A protein surface that mixes acidic groups with aromatic and aliphatic side chains poses a double problem. A binder has to cover the nonpolar parts closely while compensating any charged or polar group that it takes away from water. The site considered here, on a carrier domain-containing protein from Bacillota, is such a surface, and the binder is a 126-residue nanobody.

Target sequence: MQDLLQELESHIRTRYEIEEDDDDFTVDVHLFDYGYIDSIGATALIAHIEKTYGIAVTNQDLMLYPMNTVREIATFIHTKKGA

Starting nanobody: QVQLVESGGGLVQAGGSLRLSCAASGLTFSNYDPAWFRRAPGKEREFVAAIMALVEWAYYADSVKGRFTISRDHAKNTVSLQMNSLRPEDTAVYYCAALRVTRGRGKRLLDRVDYWGQGTRVTVSA

Structure prediction before any mutation:
């Protein structure tokens, strides 16, 4: 779980060009309300998750699971991989 | 012309529920994410809930997570907000909004709104 959090945080920081001095960005920040990831970016993030972790992310999953933060996304991935 | 029309607001006791609806015309949600914002008396407009139309990803402000559910009806081009376990601090004018699916360099969702509805008032009494 901690390794997964670190991997996702690092990927998101790099892919979405989040500055190291951005004091608002944490694993618990709301990625969409704070503008870190938009709808186009969300599409790319889903593709990354499916490829990297070998899971399917369905429309139903996206409507049912809280996935607003890095921590919530990591929890979703962990749950899917444990199933 | 683009038009967003909200309905379903009203007075409700704490612990109660309301369902808001928003009918859209003059736009398709393939280019816009449907969203709800609210403005409480004396406060700035704040984000409540949205759906990323491209991927059907629903997301919520922390203050309403677990209590509110956003949904949409593609055939009717409407979006709804089911509000459960209402609290007095949920008292606000609720606005339907159309968010651009791509953003510029803006930091917040509010900066992405191209169209607003007129708003519908929700009052939650103690």
């Amino acid at each position: 779980m901690q390794d997964l959090l670190q991997e996702l945080e690092s990927h998101i920081r790099t892919r979405y060009e989040i500055e190291e001095d951005d004091d608002d960005f944490t694993v618990d920040v709301h990625l969409f309300d704070y503008g870190y990831i938009d709808s186009i970016g969300a599409t790319a993030l889903i593709a990354h998750i499916e490829k990297t972790y070998g899971i399917a992310v369905t429309n139903q999953d996206l409507m049912l699971y809280p996935m607003n933060t890095v921590r919530e996304i990591a929890t979703f991935i962990h749950t899917k991989k444990g199933a | 012309q683009v038009q967003l029309v909200e309905s379903g607001g009203g007075l409700v006791q704490a612990g109660g529920s309301l369902r808001l609806s928003c009918a859209a015309s003059g736009l398709t949600f393939s280019n816009y994410d449907p969203a709800w914002f609210r403005r409480a008396p004396g406060k700035e407009r704040e984000f409540v809930a949205a759906i990323m139309a491209l991927v059907e990803w629903a997301y919520y402000a922390d203050s309403v997570k677990g209590r509110f559910t956003i949904s949409r009806d593609h055939a009717k081009n409407t979006v709804s907000l089911q509000m459960n376990s209402l609290r007095p601090e949920d008292t606000a004018v609720y606005y339907c909004a159309a968010l651009r699916v791509t953003r510029g360099r803006g930091k917040r969702l509010l900066d992405r709104v191209d169209y607003w509805g007129q708003g519908t008032r929700v009052t939650v009494s103690a």

Effects on binding are judged by computer, so structures and outcomes alike are predictions rather than measurements. Numbering is sequential along each chain and follows no antibody scheme. Target residues are always labelled as such, and all others belong to the binder.

At the start, CDR2 lies across target F32, A42, I46, L62 and their neighbours, while CDR3 runs along target D33, G35 and D38 to I40. In CDR1, the binder's own D33 hydrogen-bonds to target S39. From the framework, F47 touches target D33, the Y60 backbone bonds to target H30 and N68, and K65 pairs with target E72. Each mutant is built on the running best and compared with it.

The first mutant is A58P+G106R. A58 in CDR2 rests against target M63, and G106 in CDR3 only grazes target G35. The pair is predicted to bind better and becomes the running best. R106 forms salt bridges with target D22 and D24, bonds to the backbone of target Y34 and lies against target G35 and Y36, while P58 adds target L62. Reaching the acidic loop plausibly outweighs the contacts lost at E56 and V101, though the proline may also help.

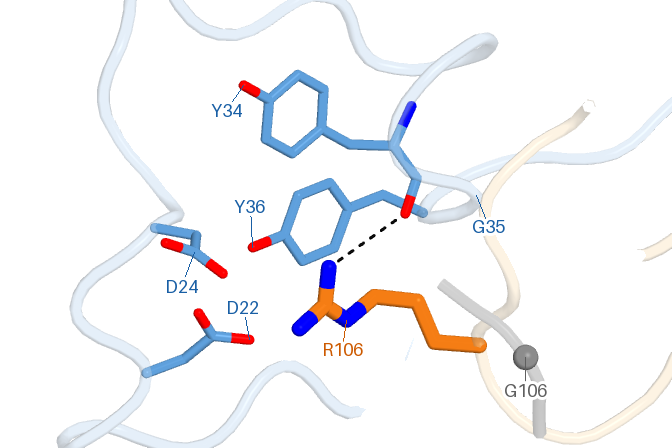
G106R near target D22, D24, Y34 and Y36, with the old binder laid onto the new pose, the old side chain gray, the new one orange and target residues blue. Dashes in these pictures mark polar contacts in a single prediction; the text goes by what most predictions agree on, which may be fewer bonds.

R108A+L109Y alters neighbours in CDR3. R108 makes a salt bridge and a hydrogen bond with target D33 and touches target Y34; L109 lies against target F32 and D33, bonding backbone to backbone with the latter. Predicted binding is far worse, and no reliable pose emerges. Alanine cannot keep the charge pair and tyrosine may crowd the site, so either could be responsible.

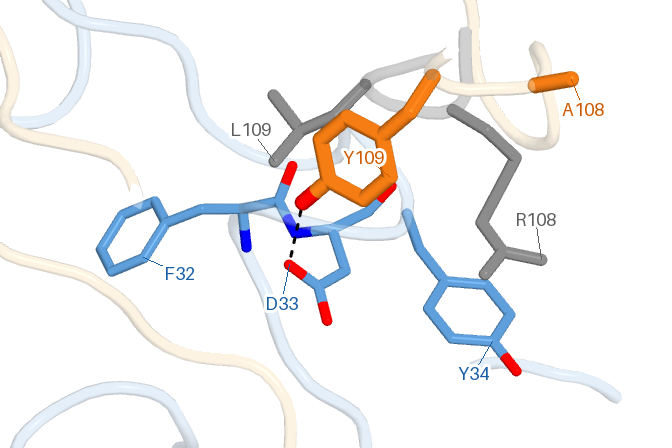
R108A and L109Y, with target F32, D33 and Y34.

In Y59N+R106Y, the substitutions replace a CDR2 ring lying against target H30 and F32 and the arginine paired with target D22 and D24. This mutant is predicted to bind worse. N59 keeps only target F32, and Y106 merely brushes target Y34 and G35. Contacts shift elsewhere too, but the lost salt bridges and reduced ring packing are the likely costs.

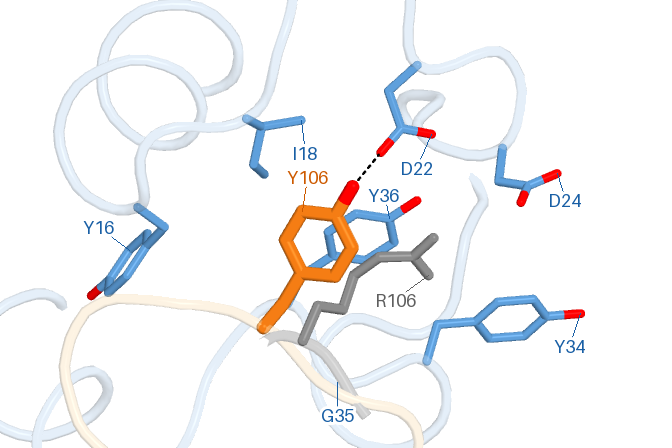
R106Y among target residues including D22, D24, Y34 and Y36.

W57V+R112N changes W57, which nestles among target F32, A42, I46, L62 and M67, and R112, which hardly reaches target D38. The prediction is for far worse binding, with no dependable placement of the nanobody. Valine is probably too small to span this hydrophobic patch, although its effect cannot be separated from that of R112N.

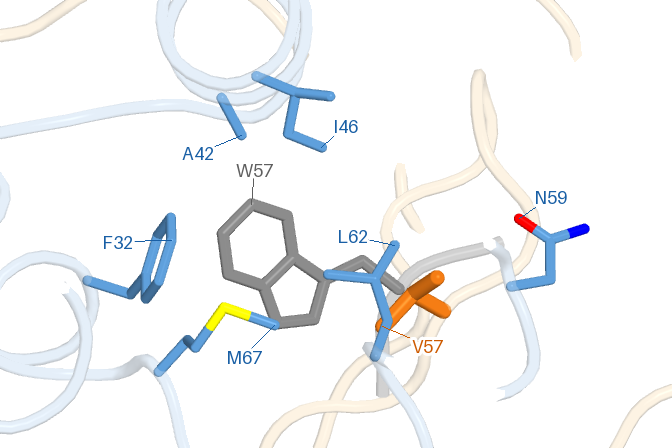
W57V, with target F32, A42, I46, L62 and M67.

Next comes Y59F+G104R, at the tyrosine beside target H30 and F32 and a glycine that skims target D38. It is predicted to bind far worse and yields no trustworthy pose. Phenylalanine keeps the ring, so one suspects that CDR3 needs the small size or backbone freedom of glycine, but the missing hydroxyl could matter too.

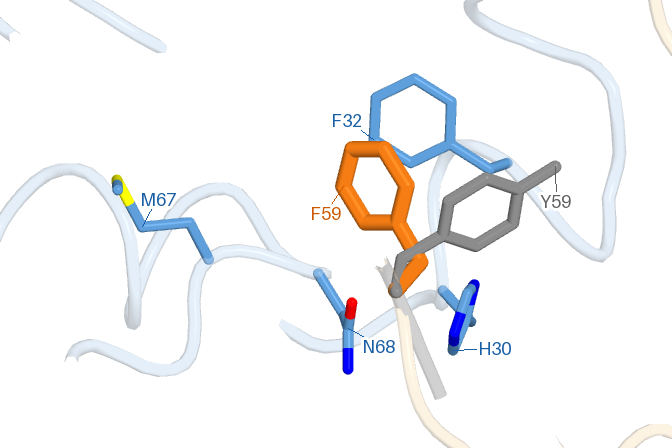
Y59F beside target H30, F32, M67 and N68.

A53G+R103G+R105G+R106K mostly concerns CDR3 arginines. R103 bonds through its backbone to target D38 and touches target I40, R105 has no steady partner, and R106 pairs with target D22 and D24; A53 grazes target S39. Modelled binding is worse. G103 keeps the backbone bond, but K106 pairs only with target D22, and M52 and L54 lose packing. Lysine's shorter reach and floppier, glycine-rich loops may both contribute.

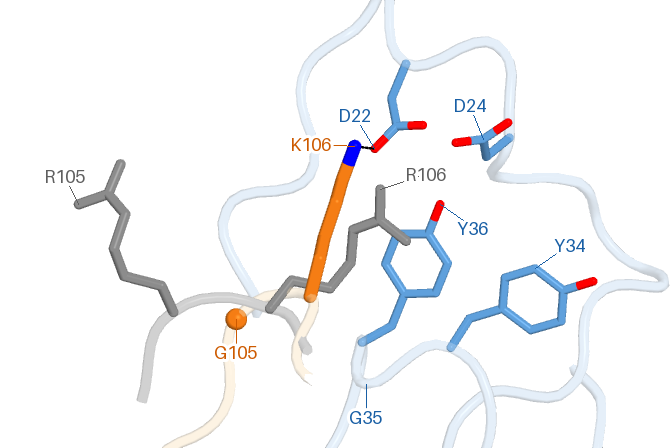
R106K and R105G near target D22, D24, Y34 and Y36.

D33R+R108L replaces the binder's D33, which bonds to target S39, and the arginine paired with the target's D33. The mutant is predicted to bind far worse, and its position on the target is uncertain. Leucine cannot form a salt bridge, and a long cation is probably a poor stand-in for a short hydrogen-bond acceptor.

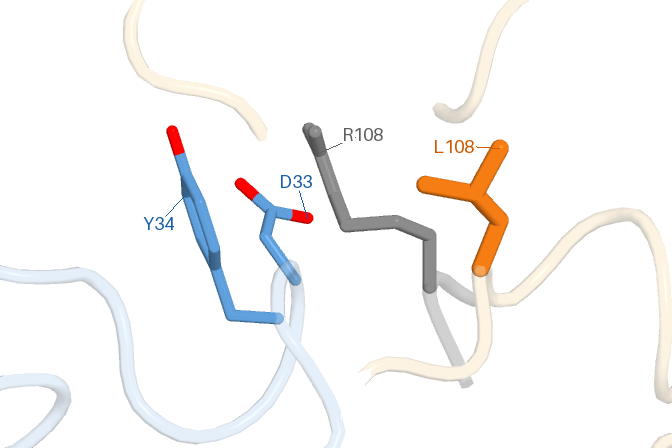
R108L, with target D33 and Y34.

In E56P+L99V, neither original residue has a steady contact with the target. Predicted binding is far better, and both substitutions join the running best. P56 rests on target N59 and V101 regains its backbone bond to target S39, although L109 leaves target F32 and V99 has no steady partner. Proline may stiffen CDR2 in a useful shape, and removing a negative charge may suit this acidic target. An indirect effect of V99 on CDR3 is also possible.

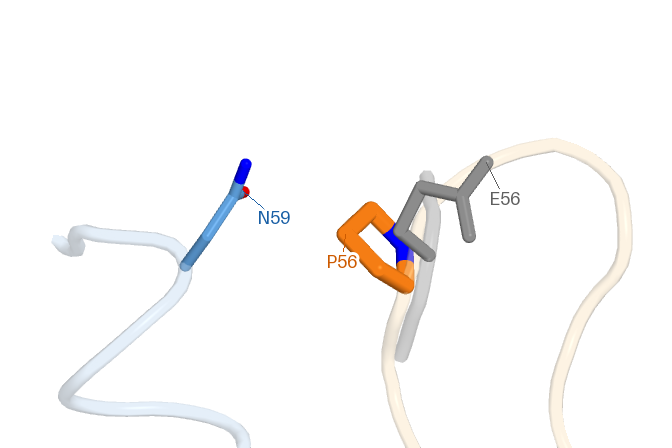
E56P beside target N59.

P56R+Y59T+T102G+R112H changes residues that touch target N59, target H30 and F32, target I40 and, faintly, target D38, respectively. The combination is predicted to bind worse. T59 keeps the old partners and adds hydrogen bonds to target H30 and N68, but R56 and G102 make only glancing contact, and V101 loses its backbone bond. The new hydrogen bonds apparently do not repay looser packing elsewhere.

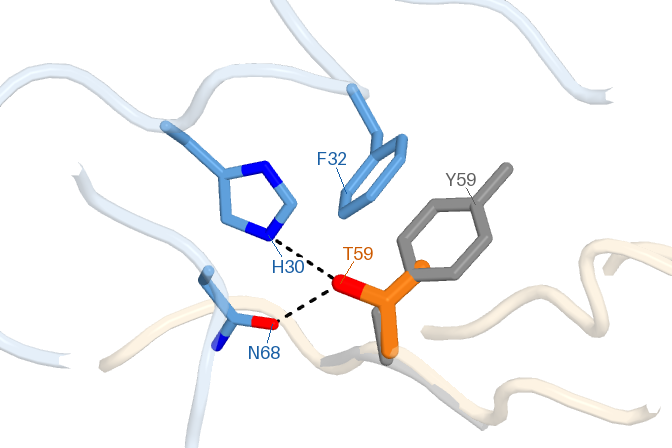
Y59T, with target H30, F32 and N68.

D33H+M52Y+P58I+Y59S spans CDR1 and CDR2. Binder D33 bonds to target S39, M52 fits against target F32, S39 and A42, P58 meets target M63, and Y59 covers target H30 and F32. Binding comes out far worse in the prediction, with no credible pose. A rigid ring may not fit where flexible methionine does, but any of these substitutions could be at fault.

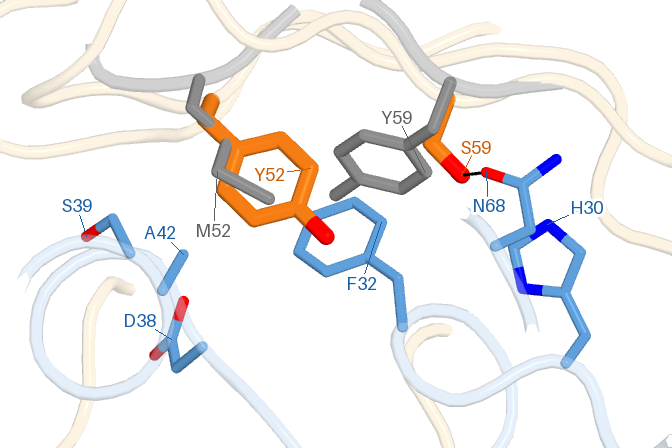
M52Y and Y59S near target H30, F32, S39 and A42.

With Y59L+R103I, the ring on target H30 and F32 changes along with the arginine that lies against target D38 and bonds to it by its backbone. This pair is predicted to bind far worse and cannot be placed reliably. Leucine lacks the flat aromatic face, while isoleucine removes a charge and branches close to a bonding backbone; both may be costly.

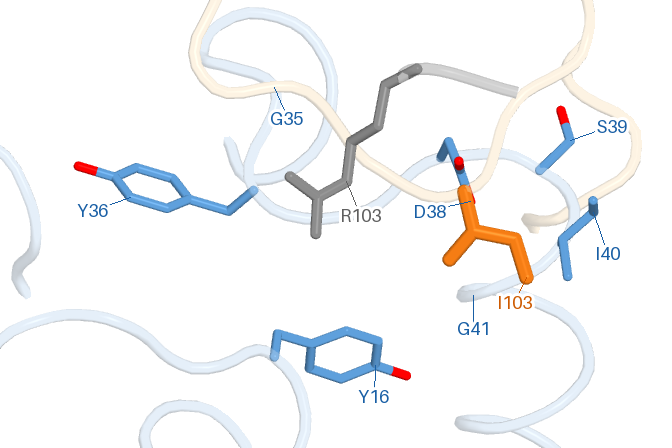
R103I laid onto the earlier design's pose, near target Y36, D38, S39 and I40.

M52K+R106A alters the methionine against target F32, S39 and A42 and the arginine that now pairs with target D22 and touches target G35 and Y36. Far worse binding is predicted, and no convincing complex forms. The likely penalties are a charge placed in a largely nonpolar spot and another removed from its acidic partner.

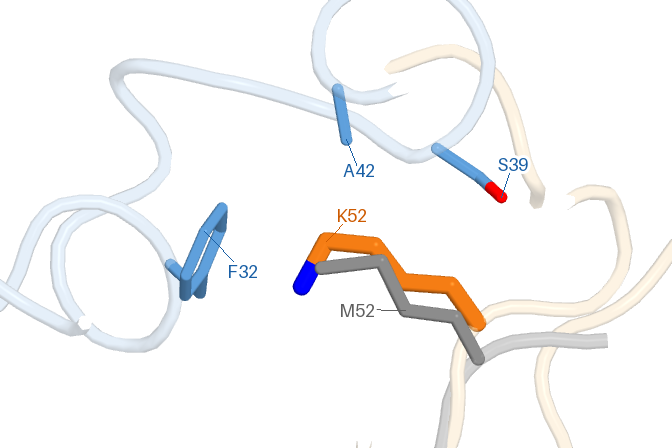
M52K, with target F32, S39 and A42.

P56F+W57I replaces the proline on target N59 and the tryptophan in the hydrophobic patch. The mutant is predicted to bind far worse. F56 finds no steady partner, and I57 reaches only target L62. Hydrophobicity alone seems insufficient at position 57, and an aromatic ring next door does not recover the indole's broad coverage.

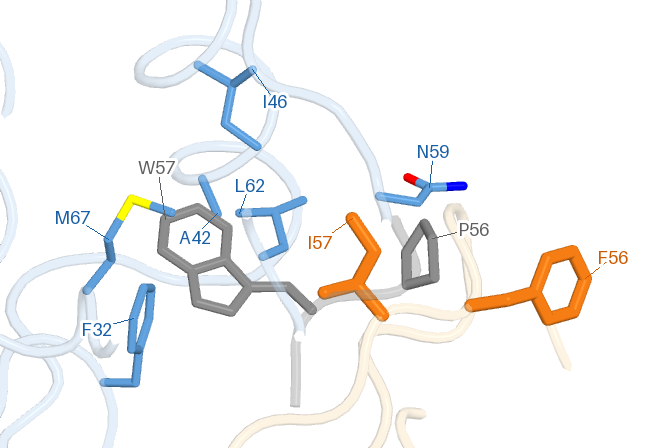
W57I and P56F near target F32, I46, N59, L62 and M67.

R103S+R108P exchanges the arginines that meet target D38 and target D33, respectively. Computed binding is worse. S103 preserves the backbone bond, which needs no particular side chain, but loses the packing, and P108 only skims target D33, Y34 and G35. The missing salt bridge is a probable cause, perhaps along with Y59 and Y60 letting go of target H30.

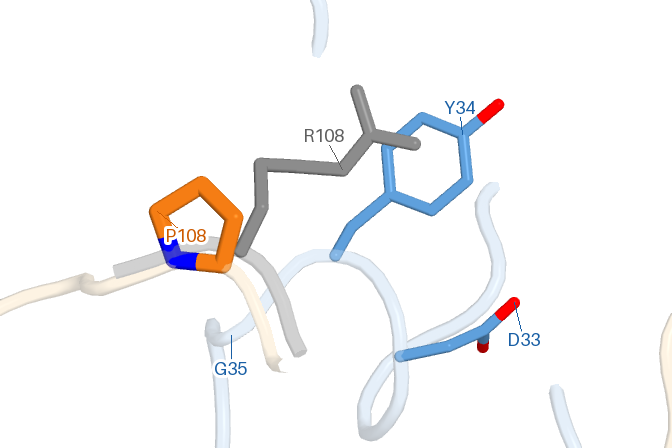
R108P beside target D33, Y34 and G35.

In R106T+R108Y, the original residues form salt bridges with target D22 and D33, respectively. This mutant is predicted to bind worse. T106 has no steady contact, and Y108 keeps only the packing against target Y34. Neighbouring K107 takes up target D22 and Y36, which may cushion the loss and suggests that this spot attracts a cation.

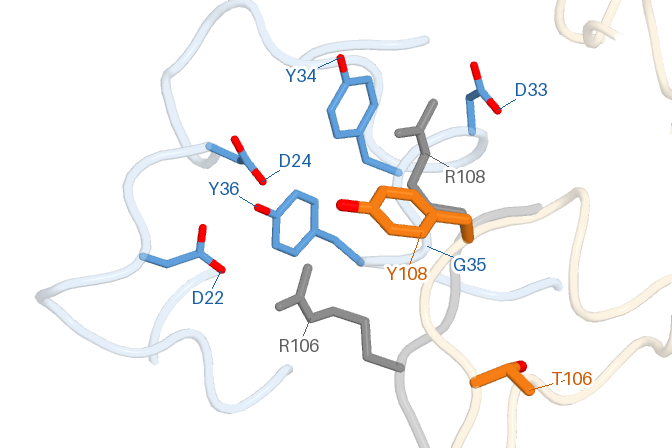
R108Y and R106T, with target D22, D24, D33, Y34 and Y36.

P58T+Y59L+R108Q+R112G affects P58 on target M63, Y59 on target H30 and F32, R108 on target D33 and Y34, and R112 at the fringe of target D38. Predicted binding is far worse. L59 retains only target F32, T58 and Q108 make light contact, and G112 has no steady partner. Several weakened contacts probably add up, despite new hydrogen bonds from W57 and R106.

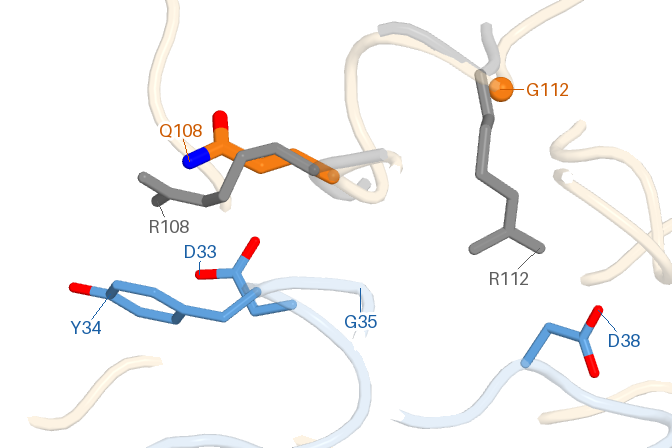
R108Q and R112G near target D33, Y34, G35 and D38.

V55I+R105K+K107R+L110I is a set of conservative swaps. V55 touches target T43 and I46, K107 grazes target Y34 and G35, and R105 and L110 have no steady partners. The mutant is predicted to bind better and becomes the running best. I55 now lies against target A42 and T43, while the CDR3 replacements remain peripheral. A snugger fit against the target helix is plausible, but the contacts do not clearly explain the gain.

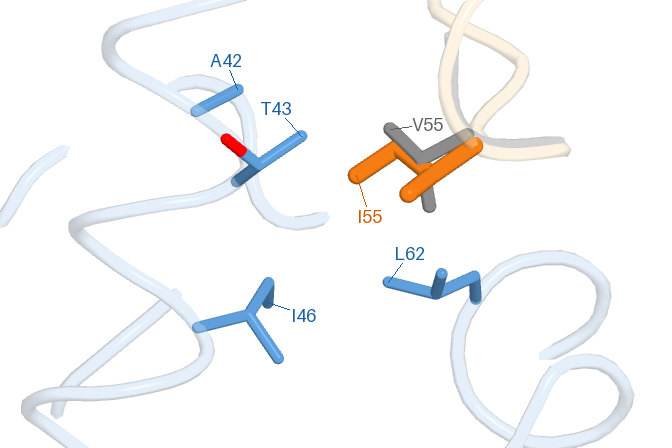
V55I, with target A42, T43, I46 and L62.

I55L+W57Y+V101K+R103H changes I55 on target A42 and T43, W57 in the hydrophobic patch, and V101 and R103, whose backbones bond to target S39 and D38. It is predicted to bind far worse, with no pose secure enough to interpret. Tyrosine may cover too little of the patch, though the other substitutions prevent a firm conclusion.

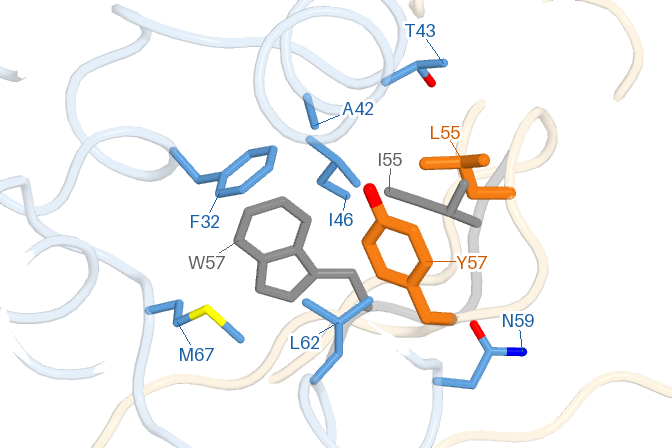
W57Y and I55L near target F32, A42, T43, I46, L62 and M67.

R106I+R112L replaces R106, which engages target D22, D24, Y34 and Y36, and R112, which just reaches target D38. The modelled result is far worse binding. I106 only brushes target G35, L112 has no steady contact, and R108 loses its bond to the backbone of target D33. Release of the acidic loop is the likeliest reason, although R112 may also supply longer-range attraction.

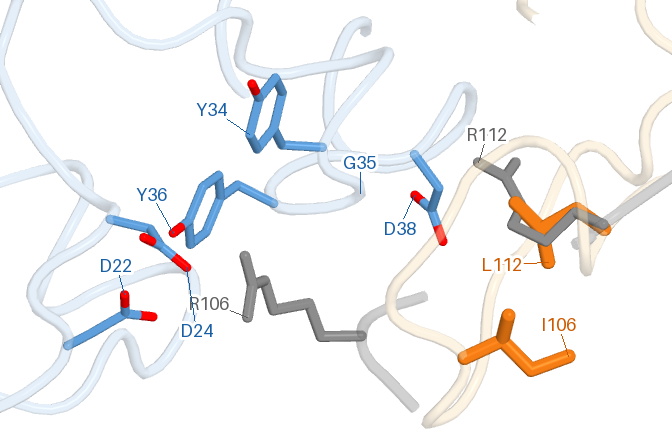
R106I and R112L, with target D22, D24, Y36 and D38.

The best design overall carries V55I+E56P+A58P+L99V+R105K+G106R+K107R+L110I. It is predicted to bind far better than the starting nanobody, and its interface is modelled with confidence.

Final sequence: QVQLVESGGGLVQAGGSLRLSCAASGLTFSNYDPAWFRRAPGKEREFVAAIMALIPWPYYADSVKGRFTISRDHAKNTVSLQMNSLRPEDTAVYYCAAVRVTRGKRRRLIDRVDYWGQGTRVTVSA

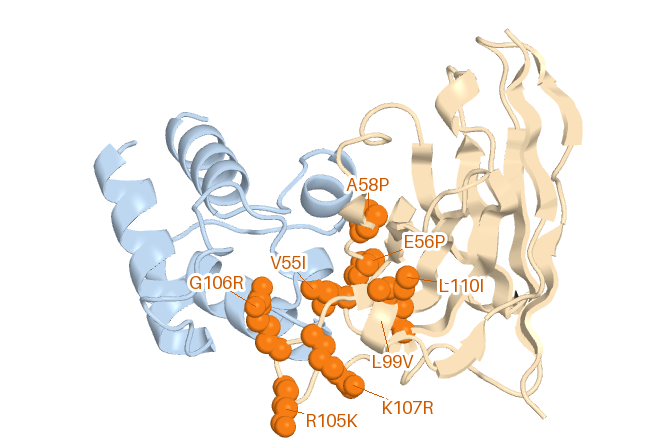
The whole final complex, with the target pale blue, the binder pale orange and side chains that differ from the start as orange spheres.

Because every mutant combines substitutions, the preferences at single positions are inferences. On the nonpolar side of the site, the predictions favor a broad tryptophan at 57 over target F32, A42, I46, L62 and M67, supported by methionine at 52, aliphatic side chains at 54 and 55, and tyrosine at 59 against target H30 and F32. Prolines at 56 and 58 suit the flanks, where they meet target N59 and M63 and may steady the loop.

On the acidic side, the predictions favor arginine at 106 for target D22 and D24, and at 108 for target D33. The backbones of V101, R103 and L109 bond to target S39, D38 and D33, while binder D33, Y60 and K65 keep their starting polar contacts. The changes to avoid, on this computed evidence, are shrinking W57, making 106 or 108 neutral, putting a charge or a ring at 52, and replacing Y59 or R103. A light contact is no guarantee that a position is free to vary, since the mutants that alter G104 or R112 are all predicted to bind worse or far worse.